Side-chain swaps in an antibody Fv against a peptidase M15A domain

The target is the Peptidase M15A C-terminal domain-containing protein from Pleurocapsales: MKLPSGKSVNSSTPIYNNSAFTWGEATKNCTRKLENLIIDSKLILSAEQIESNIIKCAQQLDLYRAALGGRPIIVNSWYRPVAVNNSVGGAKWSQHLCGLAADIRSNYYHSHKIYQLLDLAHYGGLGRYFSFVHVDLGKNRRWIVS

The starting Fv, with VH and VL each numbered sequentially: VH: QVQLVQSGAEVKKPGESVKVSCKASGYTFTSYFIHWVRQAPGQGLEWMGWILVSTSVTQYNEKFKGRVTITADKSTSTAYMELSSLRSEDTAVYYCARQQRFLRYWGQGTTVTVSS VL: DIQMTQSPSSLSASVGDRVTITCKASQNIFYPLAWYQQKPGKAPKLLISSNDDLQSGVPSRFSGSGSGTDFTLTISSLQPEDFATYFCQQPTLLHTTFGQGTKVEIK

Co-folded model of the target and the binder:
Amino acid sequence: MKLPSGKSVNSSTPIYNNSAFTWGEATKNCTRKLENLIIDSKLILSAEQIESNIIKCAQQLDLYRAALGGRPIIVNSWYRPVAVNNSVGGAKWSQHLCGLAADIRSNYYHSHKIYQLLDLAHYGGLGRYFSFVHVDLGKNRRWIVS
Amino acid sequence: QVQLVQSGAEVKKPGESVKVSCKASGYTFTSYFIHWVRQAPGQGLEWMGWILVSTSVTQYNEKFKGRVTITADKSTSTAYMELSSLRSEDTAVYYCARQQRFLRYWGQGTTVTVSS
Amino acid sequence: DIQMTQSPSSLSASVGDRVTITCKASQNIFYPLAWYQQKPGKAPKLLISSNDDLQSGVPSRFSGSGSGTDFTLTISSLQPEDFATYFCQQPTLLHTTFGQGTKVEIK
Repeated sequence: MKLPSGKSVNSSTPIYNNSAFTWGEATKNCTRKLENLIIDSKLILSAEQIESNIIKCAQQLDLYRAALGGRPIIVNSWYRPVAVNNSVGGAKWSQHLCGLAADIRSNYYHSHKIYQLLDLAHYGGLGRYFSFVHVDLGKNRRWIVS
Repeated sequence: QVQLVQSGAEVKKPGESVKVSCKASGYTFTSYFIHWVRQAPGQGLEWMGWILVSTSVTQYNEKFKGRVTITADKSTSTAYMELSSLRSEDTAVYYCARQQRFLRYWGQGTTVTVSS
Repeated sequence: DIQMTQSPSSLSASVGDRVTITCKASQNIFYPLAWYQQKPGKAPKLLISSNDDLQSGVPSRFSGSGSGTDFTLTISSLQPEDFATYFCQQPTLLHTTFGQGTKVEIK
């Protein structure tokens, strides 16, 4: 897959040097080409900005992986192009559209524990679901889906 | 009310070790990160490391890796920082601090003097 | 590692003056930046979290701004109790970094 920056990556390519997260995890095995975000016929973000946002998000996730003892973090969802976000009923202004959100889980910690730990340190959005935690680099906000 | 109370001042010789305690009260000790930060006379703040008490996971500043050990005793709600192979440059005030997204709660500081 | 460079390292000012302290990161900061006040012999006190959020009990004359690499702390009208050293902090769980400090003294 060719990134907006011109770099060629595959599903195993780290998002940045020494990241535990890959472009495959951010793009559903390189099936989601990074595209300009257009909402209501207006350019909101360029594909280049989304590439940069995914790198920012990966840096945050690597931080949280270390805090969780370096155990693997499983990414359920990350970058969602508009068509994908619509198909899953995602919010019109979802941070997943921007590459700034990831839905994560662990085989070592339940979502309640992940949420509790991340809430100690995370500034942006943090939501607890039954089987995963949503983390984003948007405004500070919290929610629990039971 | 959250309180972090540290052990008293220490005078040490080069090559010795020091272990500073930080007793926590007023909150659930196991639910938070504890950081250690030092300040040499007339100098700024220098982060040494943290412990997540619930998991005992630690992270250290590379400058101190190999010389610093951060631990916690859940039964006494006390965190510890041990610095080995002391040098005169290690003369500083050592602080513990609890993270609640930021370092909101601080101990009073422990002065460690290393003199030959 | 991200280095935080504060400017100036010290300043002299009079009561009532507007004071501006800057903090520059060596790279873009994706995490919120914090500001601390420290008086002699005391532990640091958190003033502003998340670049511009004042902590409870902190006077409104303190304000923070900035993003990316450049951040400022402003005291709109300096009071006698504001003579102290101020630190910025980039709080990351992997490695937290403080600026070297800015000492605000009586002119």

All structures and binding changes described here are computational predictions, and none has been checked by measurement.

1. VL L93F is predicted to be strongly deleterious. In the starting design, this CDR-L3 leucine rests against the target's Leu63, Tyr64 and Ala121. With phenylalanine, the complex cannot be modelled reliably, so there are no new contacts to read. The site may suit a branched side chain better than a rigid ring.

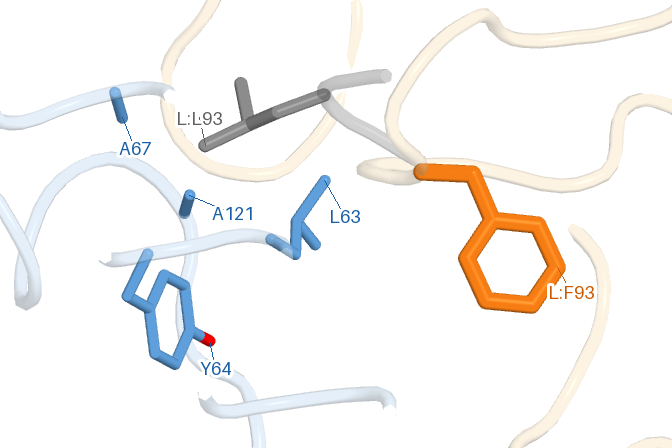
VL L93F laid onto the earlier pose near Leu63, Tyr64, Ala67 and Ala121, with the old side chain gray, the new one orange and target residues blue. Here and below, any dashes link polar atoms that lie close in one sampled model; only those that persist from model to model count as bonds in the text.

2. With VL L94G, computed binding goes up. VL Leu94 lay against the target's Leu63, which glycine only grazes. Over in CDR-L1, VL Tyr31 gains a hydrogen bond and packing with the target's His122. Losing the side chain may let the loops settle more comfortably. This mutant becomes the baseline.

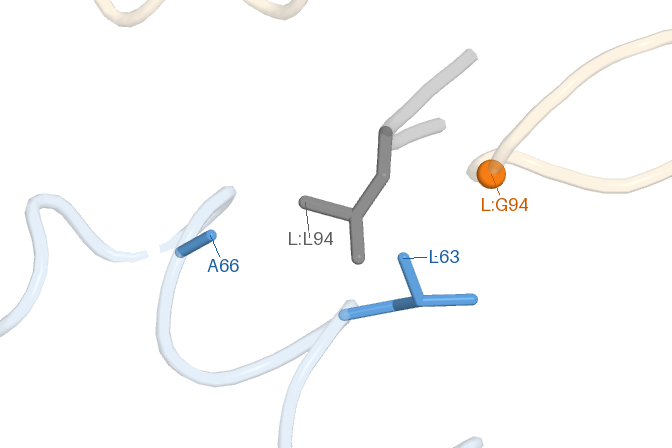
VL L94G beside the target's Leu63 and Ala66.

3. VL L93H scores far below the baseline in silico. The leucine was contacting the target's Tyr64 and Ala121, and histidine leaves the binding pose uncertain. Like phenylalanine, it brings a flat ring, and its polar nitrogens may also lack partners on this greasy patch. Leucine stays.

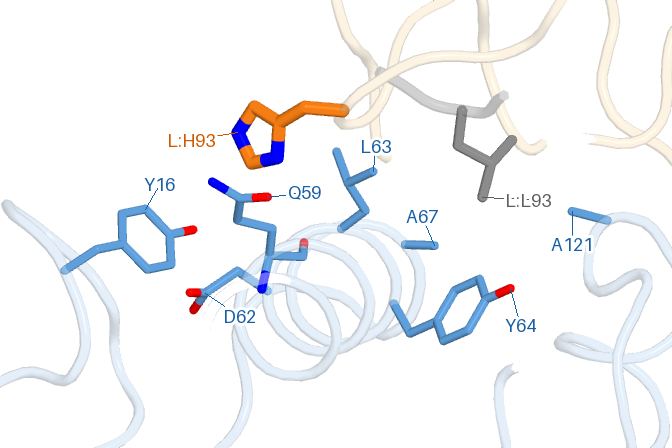
VL L93H laid onto the earlier pose, with target residues including Leu63, Tyr64 and Ala121.

4. VH S54F/VL D53E outperforms the baseline in silico. In CDR-H2, VH Ser54 only skimmed the target's Lys113 and Leu117, whereas phenylalanine presses against both and reaches Tyr109. VH Ser31 gains a hydrogen bond to the target's Gln116, VH Leu52 meets its Ala67, and VH Thr55 bonds to the Ala67 backbone. VL position 53 has no lasting target contact with either acid. The ring covering nonpolar surface is the likelier cause, but neither swap is tested alone. Both carry forward.

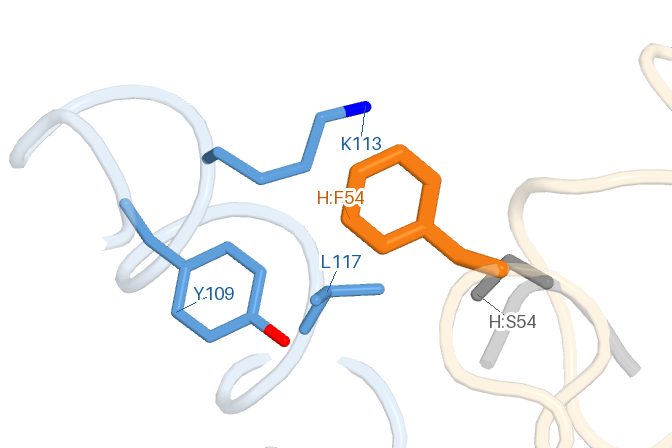
VH S54F with the target's Tyr109, Lys113 and Leu117.

5. VH F33W brings a predicted gain. This CDR-H1 phenylalanine leaned on the target's Leu120. Tryptophan instead spans Tyr64, Ala67 and Ala121, from two helical stretches, and hydrogen bonds to the Leu117 backbone. VH Tyr32 and VH Gln99 lose contacts with Leu120, while Gln99 gains packing against Ala121. The indole's broader face and its NH donor, which phenylalanine lacks, plausibly outweigh the losses. The swap is kept.

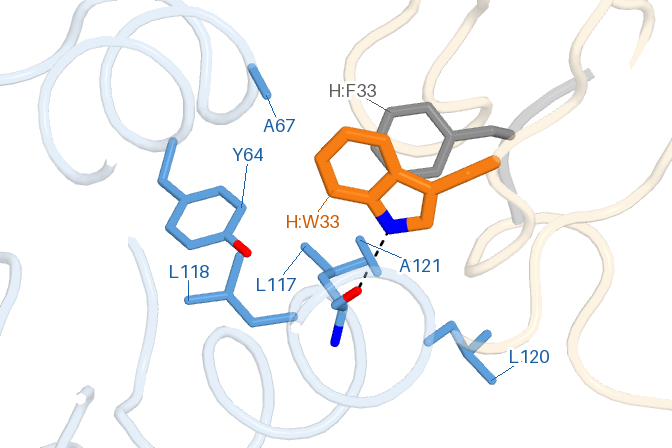
VH F33W among target residues including Tyr64, Ala67, Leu117, Leu120 and Ala121.

6. Computed binding rises with VH S31T. The CDR-H1 serine both touched and hydrogen bonded to the target's Gln116. Threonine gives up that bond but sits against Gln116 and Leu117, and VH Trp33 now packs against Leu117 too. An extra methyl group beside the leucine seems worth more than the polar contact. This is the new baseline.

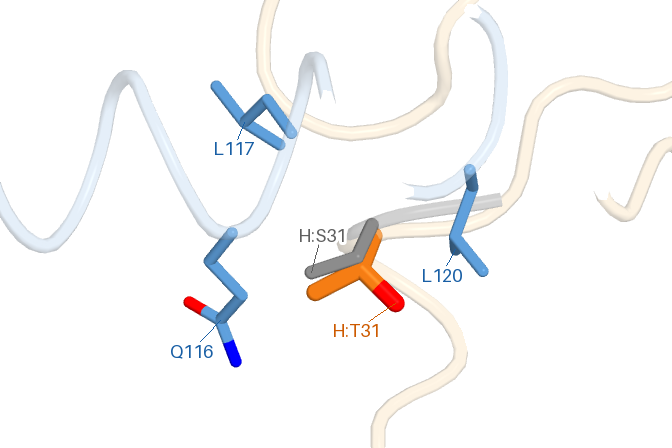
VH S31T next to the target's Gln116, Leu117 and Leu120.

7. VL P91G is a predicted loss. Neither residue at this CDR-L3 position keeps a hold on the target, though VH Trp33 loses its packing against the target's Leu117. The contacts explain little here. Replacing rigid proline with flexible glycine may loosen the loop that presents VL Leu93, and the proline is retained.

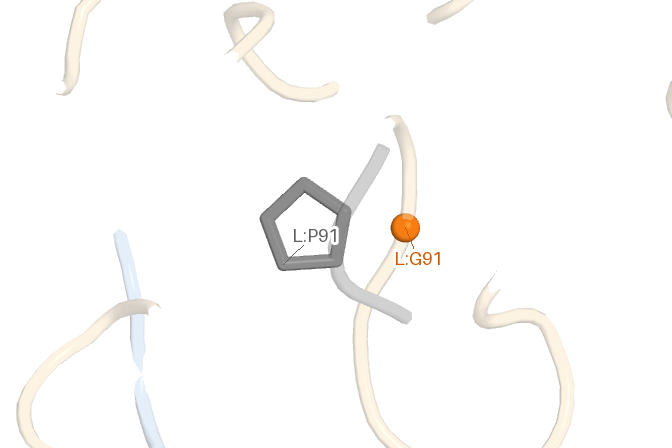
VL P91G, with no target residue close enough to be drawn.

8. VH T30S/T31E underperforms the baseline in silico. VH Thr30 brushed the target's Leu117, and serine loses that contact. VH Glu31 hydrogen bonds to Gln116 but gives up threonine's packing against Gln116 and Leu117. VH Trp33 also loses its Leu117 packing, while it, VH Tyr32 and VH Gln99 pick up contacts with Leu120. Poorer coverage of Leu117 may be the cost, though this mutant cannot divide the blame between its swaps.

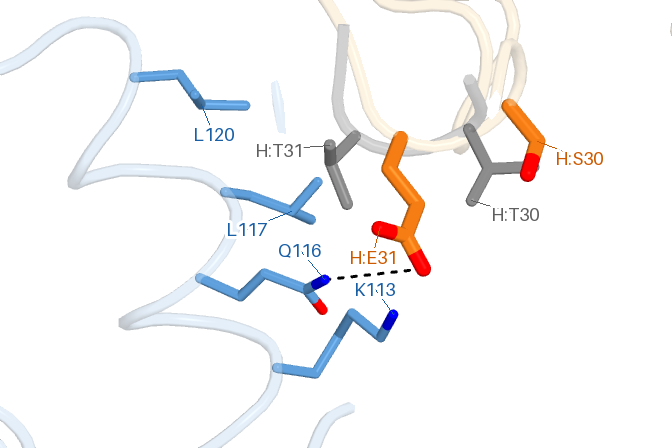
VH T30S/T31E near the target's Lys113, Gln116, Leu117 and Leu120.

9. VH T31E on its own sends computed binding down. Glutamate forms a salt bridge with the target's Lys113 in place of threonine's fit against Gln116 and Leu117, and VH Tyr32 and Trp33 again contact Leu120. This swap is therefore enough for a predicted loss without T30S. A salt bridge can be weak when water competes for both charges, and compact packing appears to serve better here. Threonine remains.

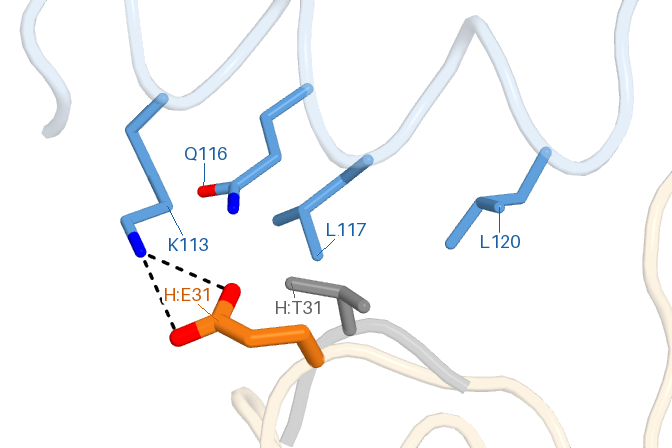
VH T31E with the target's Lys113, Gln116, Leu117 and Leu120.

10. VL T92L is predicted to be neutral. The CDR-L3 threonine makes no persistent target contact, and leucine just reaches the edge of the target's Leu63, probably burying too little to matter. VH Trp33's packing against Leu117 disappears here too, so losing that contact does not always mean a predicted loss. The baseline is unchanged.

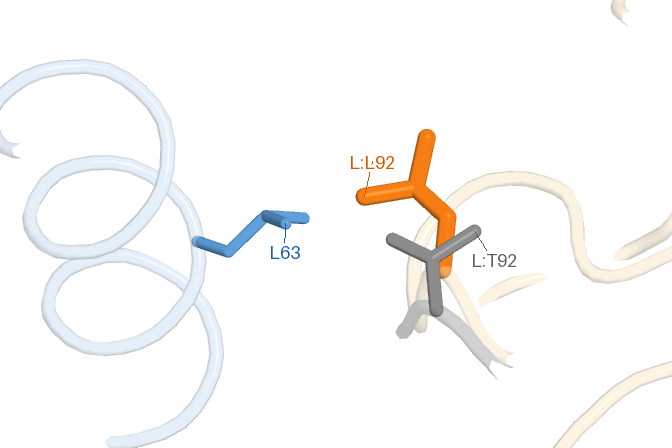
VL T92L near the target's Leu63.

11. VH L52F scores below the baseline in silico. The CDR-H2 leucine touches the target's Ala67, and phenylalanine keeps that contact while adding Leu117. Despite some gains elsewhere, its neighbors give ground: VH Trp33 loses its hydrogen bond to the Leu117 backbone, VH Thr31 leaves Gln116, and VH Phe54 leaves Lys113. The ring probably crowds side chains that were already well placed, and it is not kept.

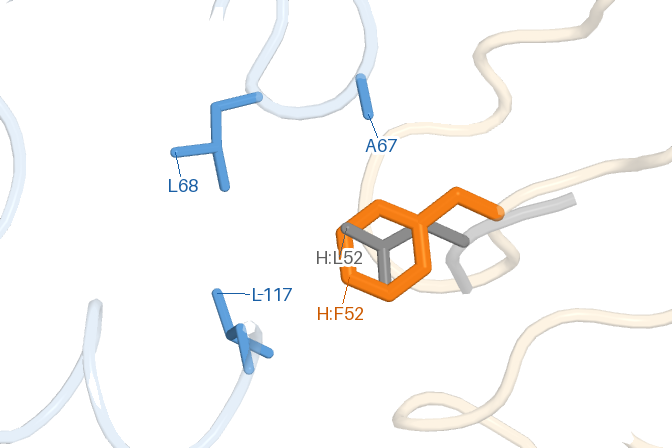
VH L52F beside the target's Ala67, Leu68 and Leu117.

12. VL P32N leaves computed binding about level. Asparagine lies against the target's Tyr123 much as the CDR-L1 proline did. VH Arg101 loses its salt bridge with the target's Asp119 but touches Asn140, and VL Tyr31 exchanges its Gln60 hydrogen bond and Tyr123 packing for contact with Lys139. These trades seem to cancel, and the baseline keeps proline.

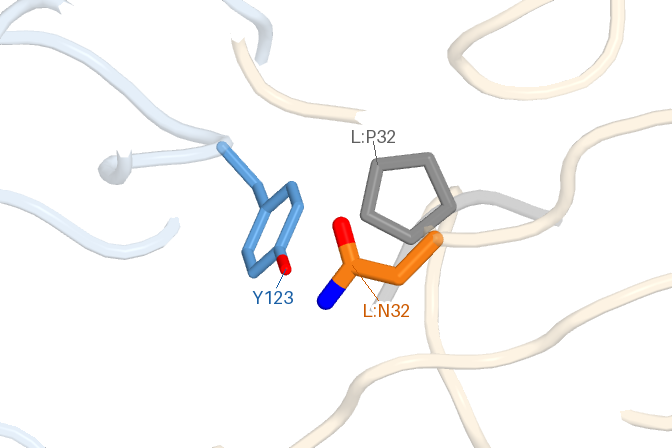
VL P32N against the target's Tyr123.

13. VH Q99Y/R101H produces a large predicted loss. In CDR-H3, tyrosine retains VH Gln99's packing against the target's Ala121 but not its hydrogen bond to that backbone. Histidine preserves VH Arg101's main-chain bond with Leu120 and adds packing against Leu120 and Ala121, but replaces the Asp119 salt bridge with a bond to the Asp119 backbone. VH Trp33 loses both Ala67 and its Leu117 hydrogen bond. Escaping arginine's like-charge proximity to the target's Arg142 apparently does not compensate. Either swap, or both, could be responsible, and neither is kept.

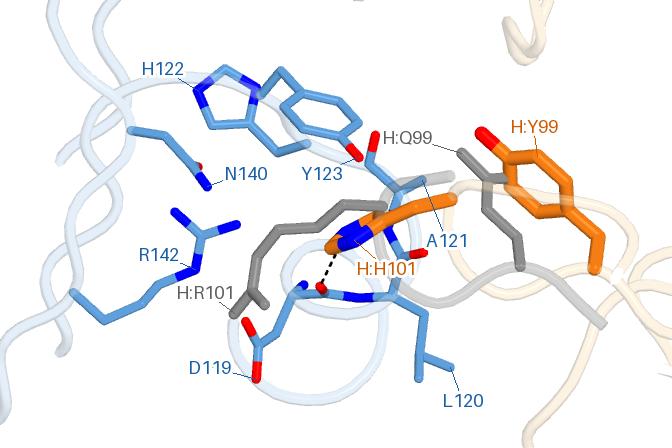
VH Q99Y/R101H with target residues including Asp119, Leu120, Ala121 and Arg142.

14. VH V57Q is predicted to be deleterious. The CDR-H2 valine sits against the target's Ala67, near the end of a helix. Glutamine extends to Gly69 as well, but its amide finds no hydrogen bond with the target, and VH Trp33 loses its Leu117 packing. A short, branched side chain may fit this spot better than a long, flexible one. Valine stays.

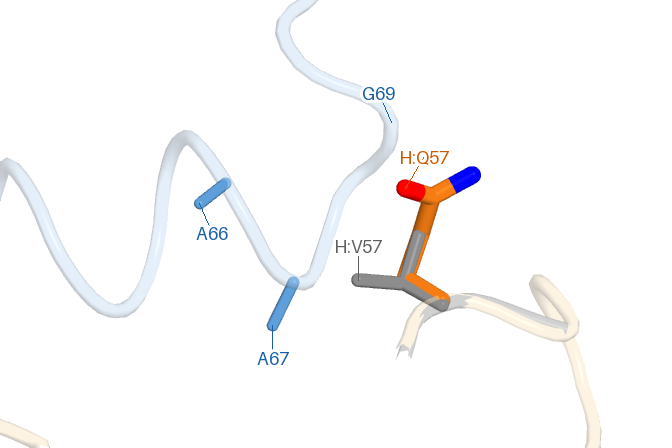
VH V57Q near the target's Ala66, Ala67 and Gly69.

15. Computed binding falls with VH V57Y/VL L93G. Tyrosine covers the target's Ala66 as well as Ala67. Glycine gives up VL Leu93's contact with the target's Tyr64 and only flanks Gln60 and Leu63, while VH Trp33 again loses its Leu117 packing. Uncovering Tyr64 is a plausible cost, but the bulkier residue at VH 57 could also contribute. Both swaps are dropped.

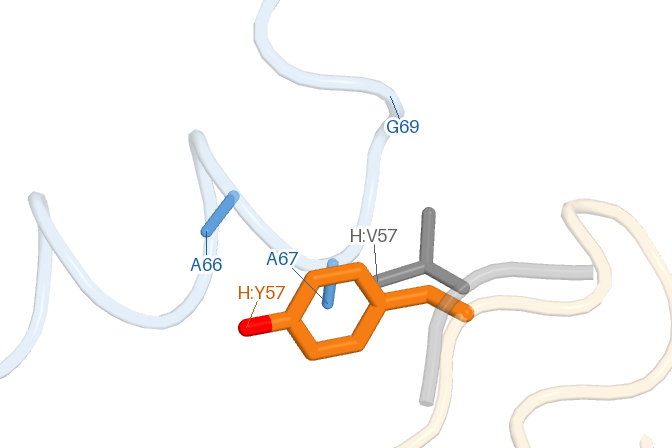
VH V57Y beside the target's Ala66, Ala67 and Gly69.

16. VH L52N falls far short of the baseline in silico. Leucine offered a nonpolar surface to the target's Ala67, and with asparagine no dependable binding arrangement emerges. A polar amide is probably a poor match for that methyl group. Taken with the phenylalanine result, this suggests the position needs both leucine's greasiness and roughly its size.

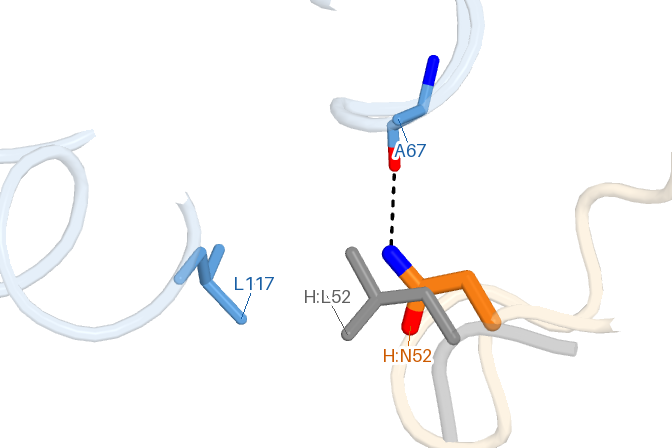
VH L52N with the target's Ala67 and Leu117.

The best design overall is mutant 6, which carries VH S31T/F33W/S54F and VL D53E/L94G. It is predicted to bind far better than the starting Fv, and its interface is modelled with confidence.

Its sequence: VH: QVQLVQSGAEVKKPGESVKVSCKASGYTFTTYWIHWVRQAPGQGLEWMGWILVFTSVTQYNEKFKGRVTITADKSTSTAYMELSSLRSEDTAVYYCARQQRFLRYWGQGTTVTVSS VL: DIQMTQSPSSLSASVGDRVTITCKASQNIFYPLAWYQQKPGKAPKLLISSNDELQSGVPSRFSGSGSGTDFTLTISSLQPEDFATYFCQQPTLGHTTFGQGTKVEIK

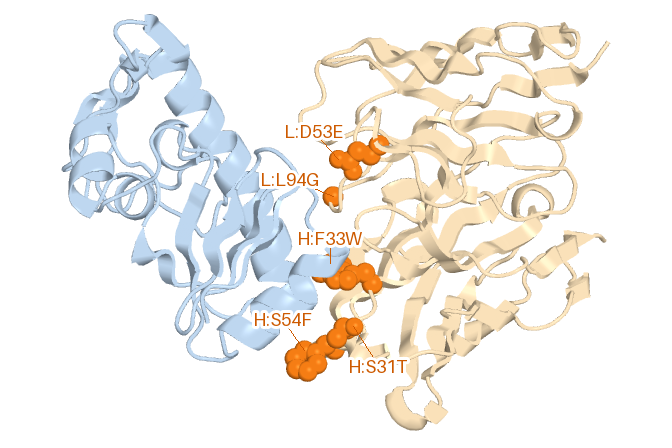
The whole final complex, with the target pale blue, the binder pale orange and the side chains that differ from the start as orange spheres.

For this target, the predictions favor close, mostly nonpolar coverage of the helical surface around Tyr64, Ala67, Leu117 and Ala121, supported by hydrogen bonds to the target's backbone. That means tryptophan at VH 33 for both packing and a hydrogen bond, compact threonine at VH 31, and medium or small aliphatic side chains at VH 52, VH 57 and VL 93. Phenylalanine at VH 54 fits against the target's Tyr109, Lys113 and Leu117, although its predicted gain came in a paired swap.

The predictions also favor keeping VH Gln99 and Arg101 together, bonded to the target's Asp119 to Ala121 stretch. In CDR-L3, they prefer proline at VL 91 and glycine at VL 94, while VL 32 and VL 92 each tolerate the one alternative tried. They argue against phenylalanine or histidine at VL 93, phenylalanine or asparagine at VH 52, glutamine at VH 57, and glutamate at VH 31 even when it forms a salt bridge. An added contact counts for little in these models if it comes at the expense of a good fit nearby.